# Mutating a minibinder against a TetR/AcrR family regulator

The target was the TetR/AcrR family transcriptional regulator C-terminal domain-containing protein from *Streptomyces flaveolus*.

Target sequence: MRSLLPVDPMSLYHHVKGKAALLDVVCEAVLAEVAAAPDGAPNDWEEVARQTARSYRDMARRHPRVFPLLATRAQTSPVALTALERLVSAMRTAGLPDRVAADAPMVLFGFLNGHLLASTGGGPDGPTPVPEFDPGAYPGMAALAPRWADFASAAEFDRMLDIVLDGIRAQAAVSA

Starting binder sequence: MKKYIELLSGKNKEEVMSLLKFAFEDYDGLEEFLKEAREIYDTASEEEIPKKLAEAIIRFLSQ

This is the structural model for those sequences.
């Protein structure tokens, strides 16, 4: 009889814990693809950030079913910590102030997660950054619509990375 | 792979099938995937079941 509760509370607790454990294993396995550093890996913090960001994008595109889990769950595995440590180490070695080195990964991955969720979530016609709209009501958006045609392209991704990294660099210069 | 096998080992068929159904309830192709998982239980040796299930999960999530 399930008239008041759909399931026994302890049974529901075990189902939720089992799902969380499985999804953590899934996320860790996929995230391992990003942590590998190729031969000749860059030492400069901006190039480390770009290499990491592009590897992360490539992983998200290979695993569109898993990526939303990665983007919305805490990543505390040794794989995630190793990737983060590489970036932070490069920034500190380059002399970035600690406040900037602490903030930069949050800004970078905030951009990556938001942008990649939008760019990998498209249907058969591909992703779109904006809904359909009446151009008469929104003339500014209508004027810019052709500039959004390359959304999710490699060139567009690199342009967005430039915006993020330019901002981090500027903060390092003023926070010294 | 190793962590998939560790997670799946020591659970009976009913527990695993319930876990897979619950974990992937919103995914397209779930019914076909569950059919594959059941076939693994029907055809593989007990020793090989956790590895074959892990491989099936990886294939399912790579679609």
């Amino acid at each position: 009889m399930r008239s008041l509760l759909p399931v026994d509370p302890m049974s529901l607790y075990h189902h939720v814990k089992g799902k969380a454990a499985l999804l953590d294993v899934v996320c860790e396995a996929v995230l391992a693809e990003v942590a590998a550093a190729p031969d000749g890996a860059p030492n400069d913090w901006e190039e480390v950030a770009r290499q990491t960001a592009r590897s992360y994008r490539d992983m998200a595109r290979r695993h569109p079913r898993v990526f939303p889990l990665l983007a919305t769950r805490a990543q505390t595995s040794p794989v995630a910590l190793t990737a983060l440590e590489r970036l932070v180490s490069a920034m500190r070695t380059a002399g970035l102030p600690d406040r900037v080195a602490a903030d930069a990964p949050m800004v970078l991955f905030g951009f990556l997660n938001g942008h990649l969720l939008a760019s990998t979530g498209g249907g058969p016609d591909g992703p779109t950054p904006v809904p359909e709209f009446d151009p008469g009501a929104y003339p500014g958006m209508a004027a810019l619509a052709p500039r959004w045609a390359d959304f999710a392209s490699a060139a567009e991704f690199d342009r967005m990375l430039d915006i993020v990294l330019d901002g981090i660099r500027a903060q390092a210069a003023v926070s010294a | 792979m190793k962590k998939y096998i560790e997670l799946l080992s020591g659970k009976n068929k009913e527990e695993v099938m319930s876990l897979l159904k619950f974990a992937f309830e919103d995914y397209d192709g779930l019914e076909e995937f569950l059919k594959e998982a059941r076939e693994i239980y029907d055809t593989a040796s007990e020793e090989e079941i956790p590895k074959k299930l892990a491989e099936a999960i990886i294939r399912f999530l790579s679609q």

All structures and effects described here were predicted by computer models, and none was checked by experiment.

## Y4W+L7I

Y4W+L7I left predicted binding essentially unchanged, so the starting design was kept. Binder Trp4 covered the same target residues as tyrosine (Leu22, Val25 and Val26), while Ile7 traded target Ala21 for Val25. This nonpolar patch apparently accepted other hydrophobic shapes.

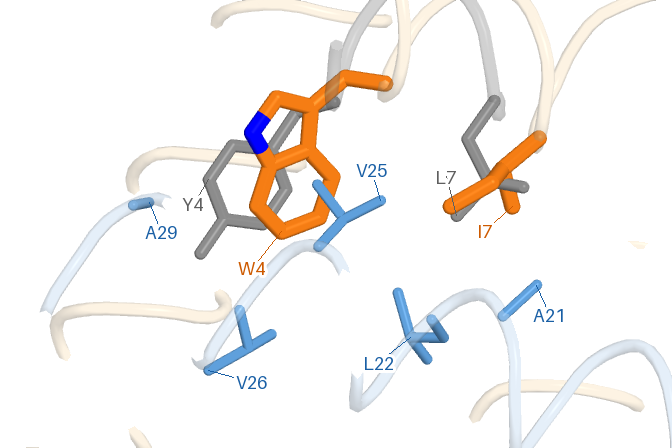
Y4W+L7I near target Leu22, Val25 and Val26, with old side chains gray, new ones orange and target residues blue. Here and below, any dashes link polar atoms that lie close in one sampled model; the discussion ignores those that don't recur across predictions.

## F24A+L61D

F24A+L61D was predicted to diminish binding sharply. Binder Phe24 had rested against target Leu22, and Leu61 against target Val26 and Val66. The mutant could not be placed reliably, but removing a ring and bringing a charge to a nonpolar surface were both plausible costs.

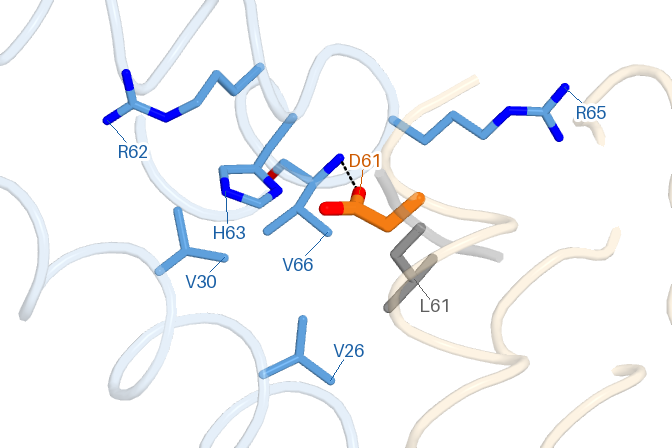
L61D near target Val26, Arg65 and Val66.

## Y27R+D28F

With Y27R+D28F, predicted binding was greatly reduced. Binder Tyr27 had lain against target Arg65 and hydrogen-bonded to its backbone, while the backbone of Asp28 bonded to the same arginine. No dependable complex emerged, so repulsion between the two arginines remained only a possible cause.

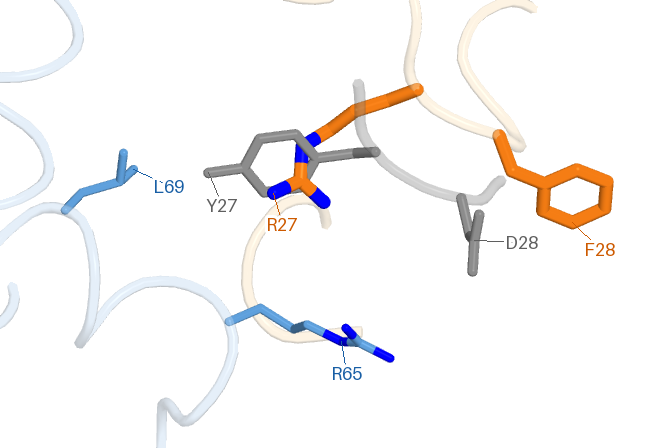
Y27R+D28F beside target Arg65 and Leu69.

## Y27S+Q63Y

Y27S+Q63Y also reduced predicted binding severely, leaving the binder's placement uncertain. Serine was probably too short to replace the tyrosine against target Arg65. Binder Gln63 had only grazed target Pro64 and Arg65, although its replacement could have contributed.

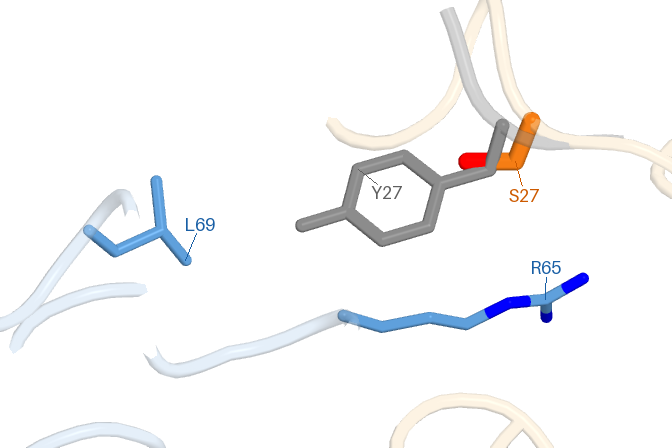
Y27S, overlaid on the earlier design's pose, with target Arg65 and Leu69.

## S18M+E25D

S18M+E25D was predicted to diminish binding greatly. Binder Ser18 and Glu25 had merely brushed target His15 and Lys19, respectively. The mutant gave no trustworthy arrangement, and these marginal contacts did not explain the loss.

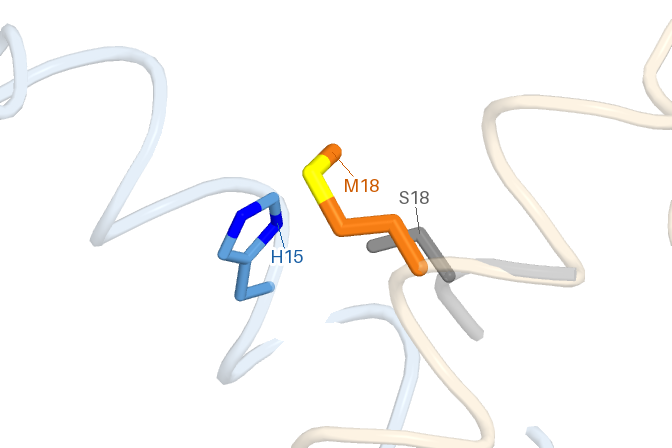
S18M beside target His15.

## L7M+S18P

Predicted binding was much reduced by L7M+S18P. Binder Leu7 had touched target Ala21 and Leu22, but the new contacts could not be established. Proline lacks a backbone amide hydrogen and may have disturbed the binder's second helix, though its effect was not isolated.

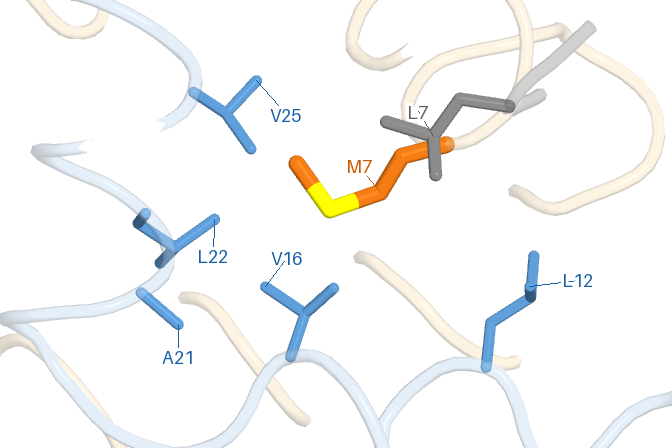
L7M near target Ala21, Leu22 and Val25.

## L7F+F22L

L7F+F22L was predicted to boost binding and became the best design so far. In the binder's first helix, Phe7 retained contact with target Ala21 and Leu22 and added Val25, suggesting that the larger ring filled this hydrophobic patch better. In the second helix, binder Leu22 kept target His15 and Lys19 but gave up Val16.

Elsewhere, binder Tyr4 traded target Leu22 for Ala29, and binder Lys3 lost its salt bridge to target Glu28. Neither mutation could be credited alone, and both were carried forward.

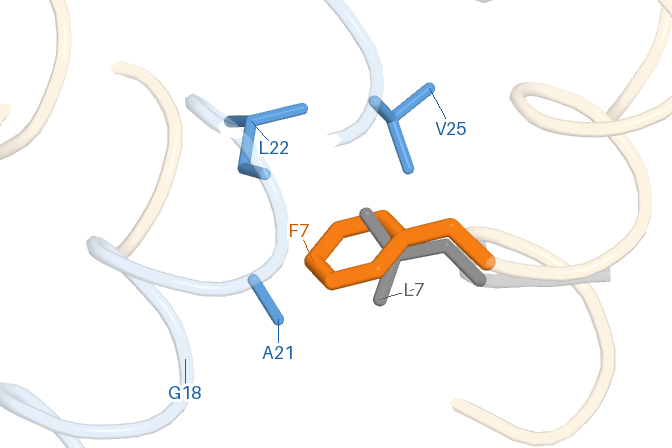
L7F near target Ala21, Leu22 and Val25.

## L22R+F60Y

Adding L22R+F60Y greatly reduced predicted binding. Binder Leu22 had lain against target His15 and Lys19, where arginine might have been repelled by the lysine. Binder Phe60 had bonded to target Arg65 through its backbone, which tyrosine could in principle preserve, but the modelled complex was too uncertain to tell.

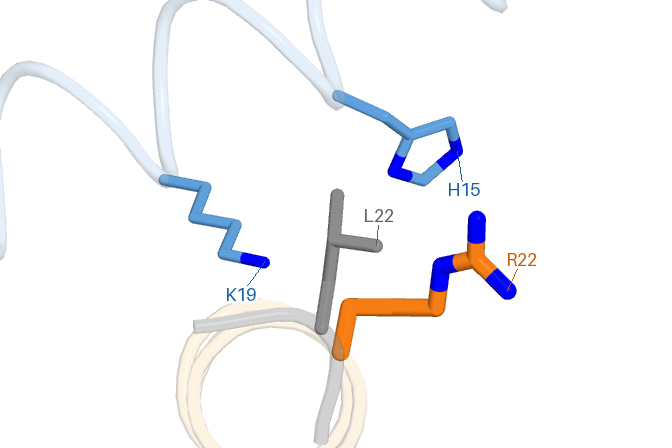
L22R beside target His15 and Lys19.

## Y4N+F7V

Y4N+F7V was predicted to diminish binding severely. The two binder rings had together covered target Ala21, Leu22, Val25, Val26 and Ala29. No reliable placement was found, perhaps because a polar asparagine and a small valine offered this surface too little hydrophobic bulk.

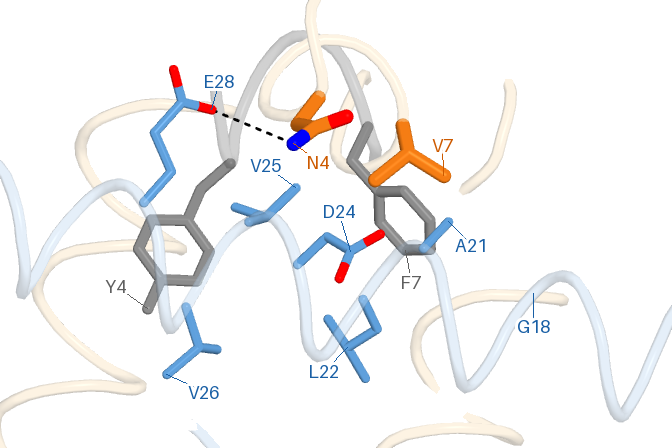
Y4N+F7V near target Ala21, Leu22, Val25 and Val26.

## A23W+Y27Q

With A23W+Y27Q, predicted binding was sharply reduced. Binder Trp23 reached target Gly18 and Lys19 as well as Leu22, which alanine had touched, but the binder shifted and its Tyr4 left target Val26 and Ala29. Binder Gln27 hydrogen-bonded to target Arg65, though no longer to its backbone. The bulky tryptophan may have won local contacts at the expense of overall fit.

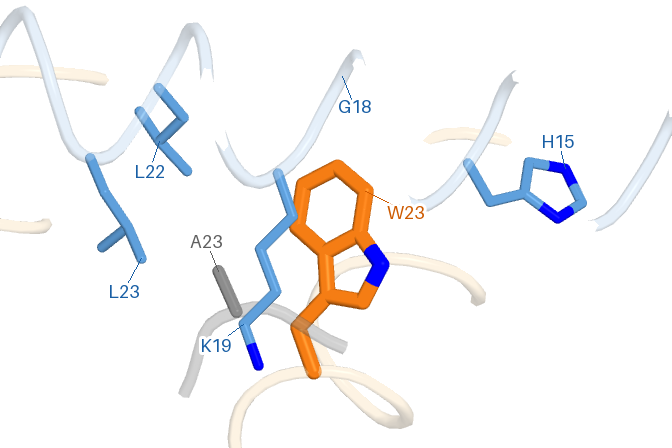
A23W near target Gly18, Lys19 and Leu22.

## K3H+Y4E

K3H+Y4E was predicted to diminish binding greatly. Binder His3 hydrogen-bonded to target Glu28, which lysine had simply touched. Binder Glu4 kept target Val25 and Ala29, but both it and binder Leu61 lost target Val26. New hydrogen bonds apparently could not offset poorer packing and a charge on the nonpolar patch.

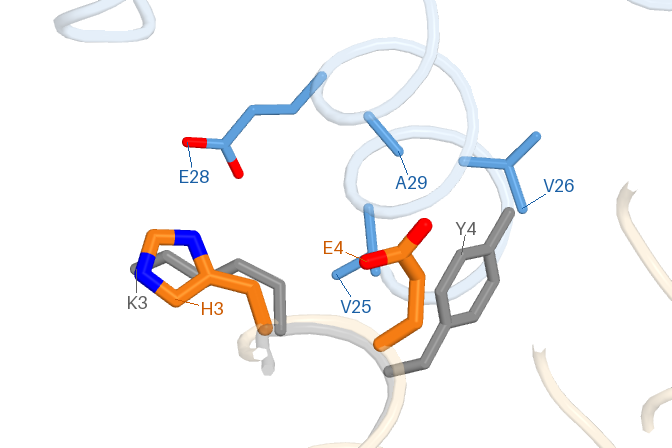
K3H+Y4E with target Val25, Val26, Glu28 and Ala29.

## K3V+L19I

With K3V+L19I, predicted binding was improved. Binder Val3 met target Val25 instead of Glu28, while Ile19 kept target Gly18 and added target Leu22. Binder Tyr4 also regained that leucine, although binder Ala23 lost it. Fuller hydrophobic coverage plausibly explained the gain, and both mutations joined L7F+F22L in the best design so far.

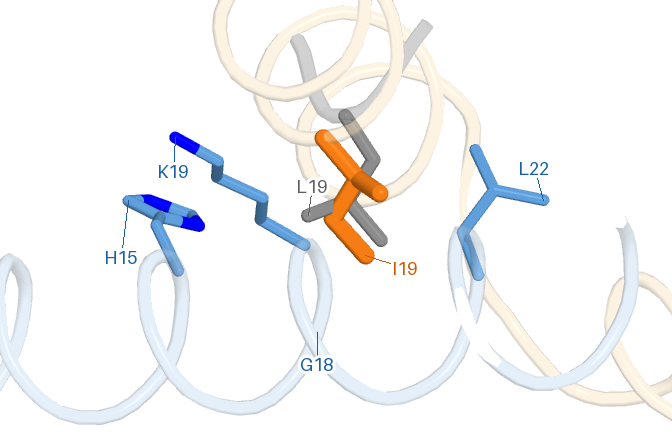
L19I near target Gly18 and Leu22.

## E25I+F60M

E25I+F60M reduced predicted binding. Binder Glu25 had only skimmed target Lys19, and isoleucine found no lasting partner. Binder Met60 preserved the backbone hydrogen bond to target Arg65, so the contacts offered little explanation.

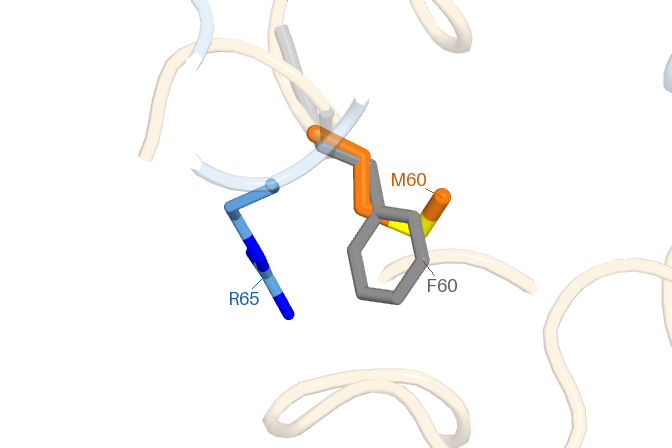
F60M beside target Arg65.

## Y4L+I19L

Predicted binding was about unchanged by Y4L+I19L, and the pair was not adopted. Binder Leu4 retained only target Val26, and Leu19 only target Gly18. New hydrogen bonds from binder Leu61 and Ser62 to the target backbone at Arg65 and Arg62 may have compensated for the lost packing.

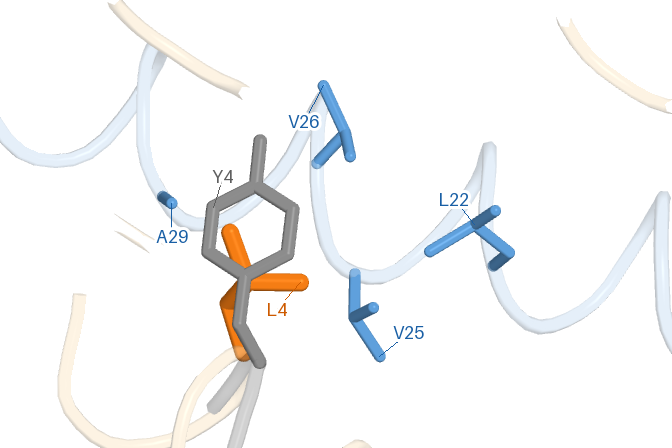
Y4L with target Leu22, Val25, Val26 and Ala29.

## F7I+E25A

F7I+E25A was predicted to diminish binding sharply, and yielded no dependable complex. Binder Phe7 had spanned target Ala21, Leu22 and Val25, whereas Glu25 hardly met the target. Losing the ring was a plausible cause, but isoleucine had earlier been tolerated in place of Leu7, so E25A could also have mattered.

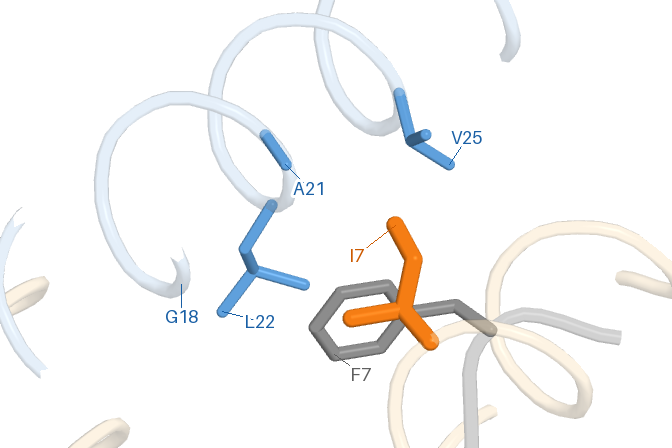
F7I near target Ala21, Leu22 and Val25.

## F7V+Y27F

F7V+Y27F greatly reduced predicted binding. Binder Val7 reached the same target residues as phenylalanine, though with a smaller side chain. Binder Phe27 still lay against target Arg65 but, lacking the hydroxyl, lost the hydrogen bond to its backbone. Either change could have been costly.

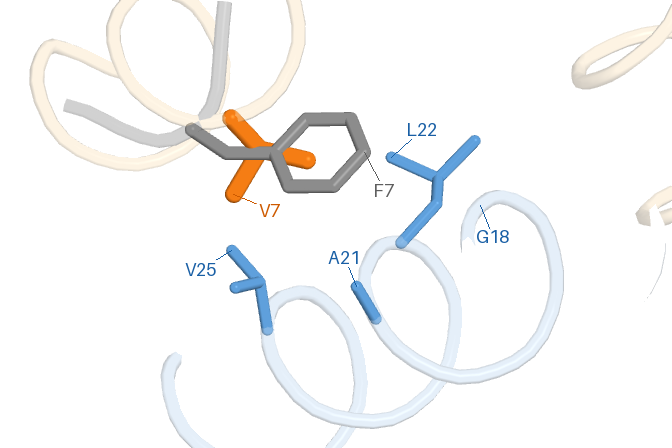
F7V near target Ala21, Leu22 and Val25.

## A23D+Y27K

Predicted binding was severely reduced with A23D+Y27K, and the binder's position was unresolved. Binder Ala23 had touched target Leu23, probably a poor neighbor for aspartate. Binder Lys27 would have replaced the tyrosine's contacts with a positive charge near target Arg65.

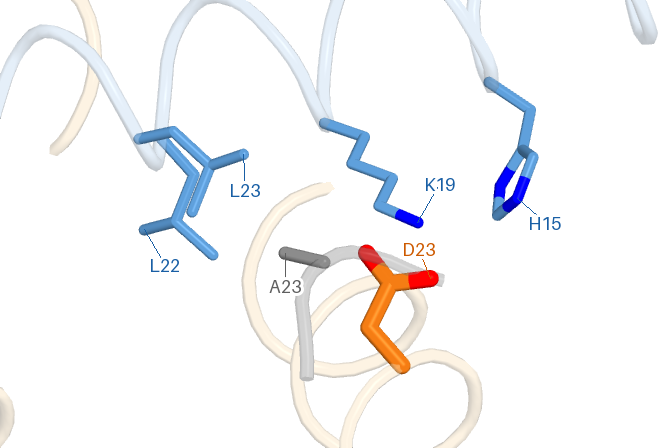
A23D near target Lys19, Leu22 and Leu23.

## V3R+S9G

V3R+S9G left predicted binding roughly unchanged and was not carried forward. Binder Arg3 kept target Val25 and added a salt bridge to Glu28, perhaps offset by binder Tyr4 losing target Ala29 and Phe7 losing target Val25. Neither serine nor glycine at binder position 9 consistently touched the target.

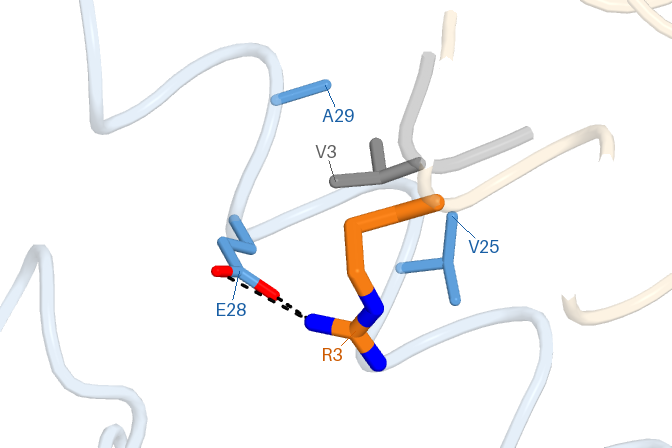
V3R with target Val25, Glu28 and Ala29.

## K3V+L7F+L19I+F22L

The best design overall carried K3V+L7F+L19I+F22L. Its predicted binding was greatly improved over the start, and its interface was modelled with confidence.

Final binder sequence: MKVYIEFLSGKNKEEVMSILKLAFEDYDGLEEFLKEAREIYDTASEEEIPKKLAEAIIRFLSQ

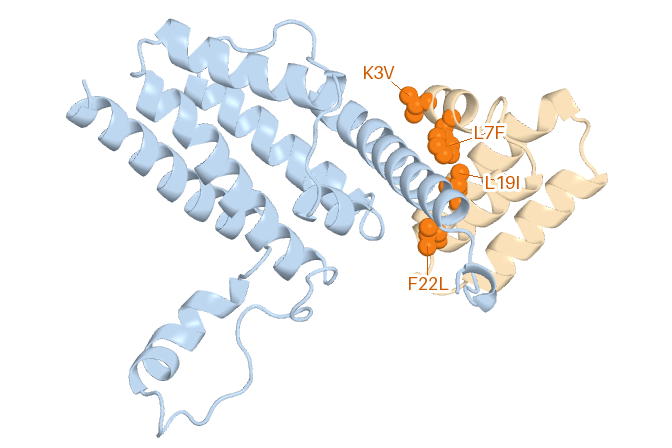
The final complex, with the target pale blue, the binder pale orange and the K3V+L7F+L19I+F22L side chains as orange spheres.

The predictions favored hydrophobic coverage of the target helix from Gly18 to Ala29. Binder Val3, Tyr4, Phe7, Ile19, Phe24 and Leu61 supplied most of it, with binder Leu22 against target His15 and Lys19 and a small Ala23 alongside. Position 4 also tolerated tryptophan or leucine, and position 3 arginine. At target Arg65, they favored binder Tyr27, with both ring and hydroxyl, supported by backbone hydrogen bonds from binder residues 28 and 60.

Because mutations came in pairs, individual preferences remained inferences. The predictions argued against replacing binder Tyr27, shrinking Phe7 or Phe24, putting asparagine or glutamate at position 4, adding charge at 22, 23 or 61, adding bulk at 23, and introducing proline into the second helix.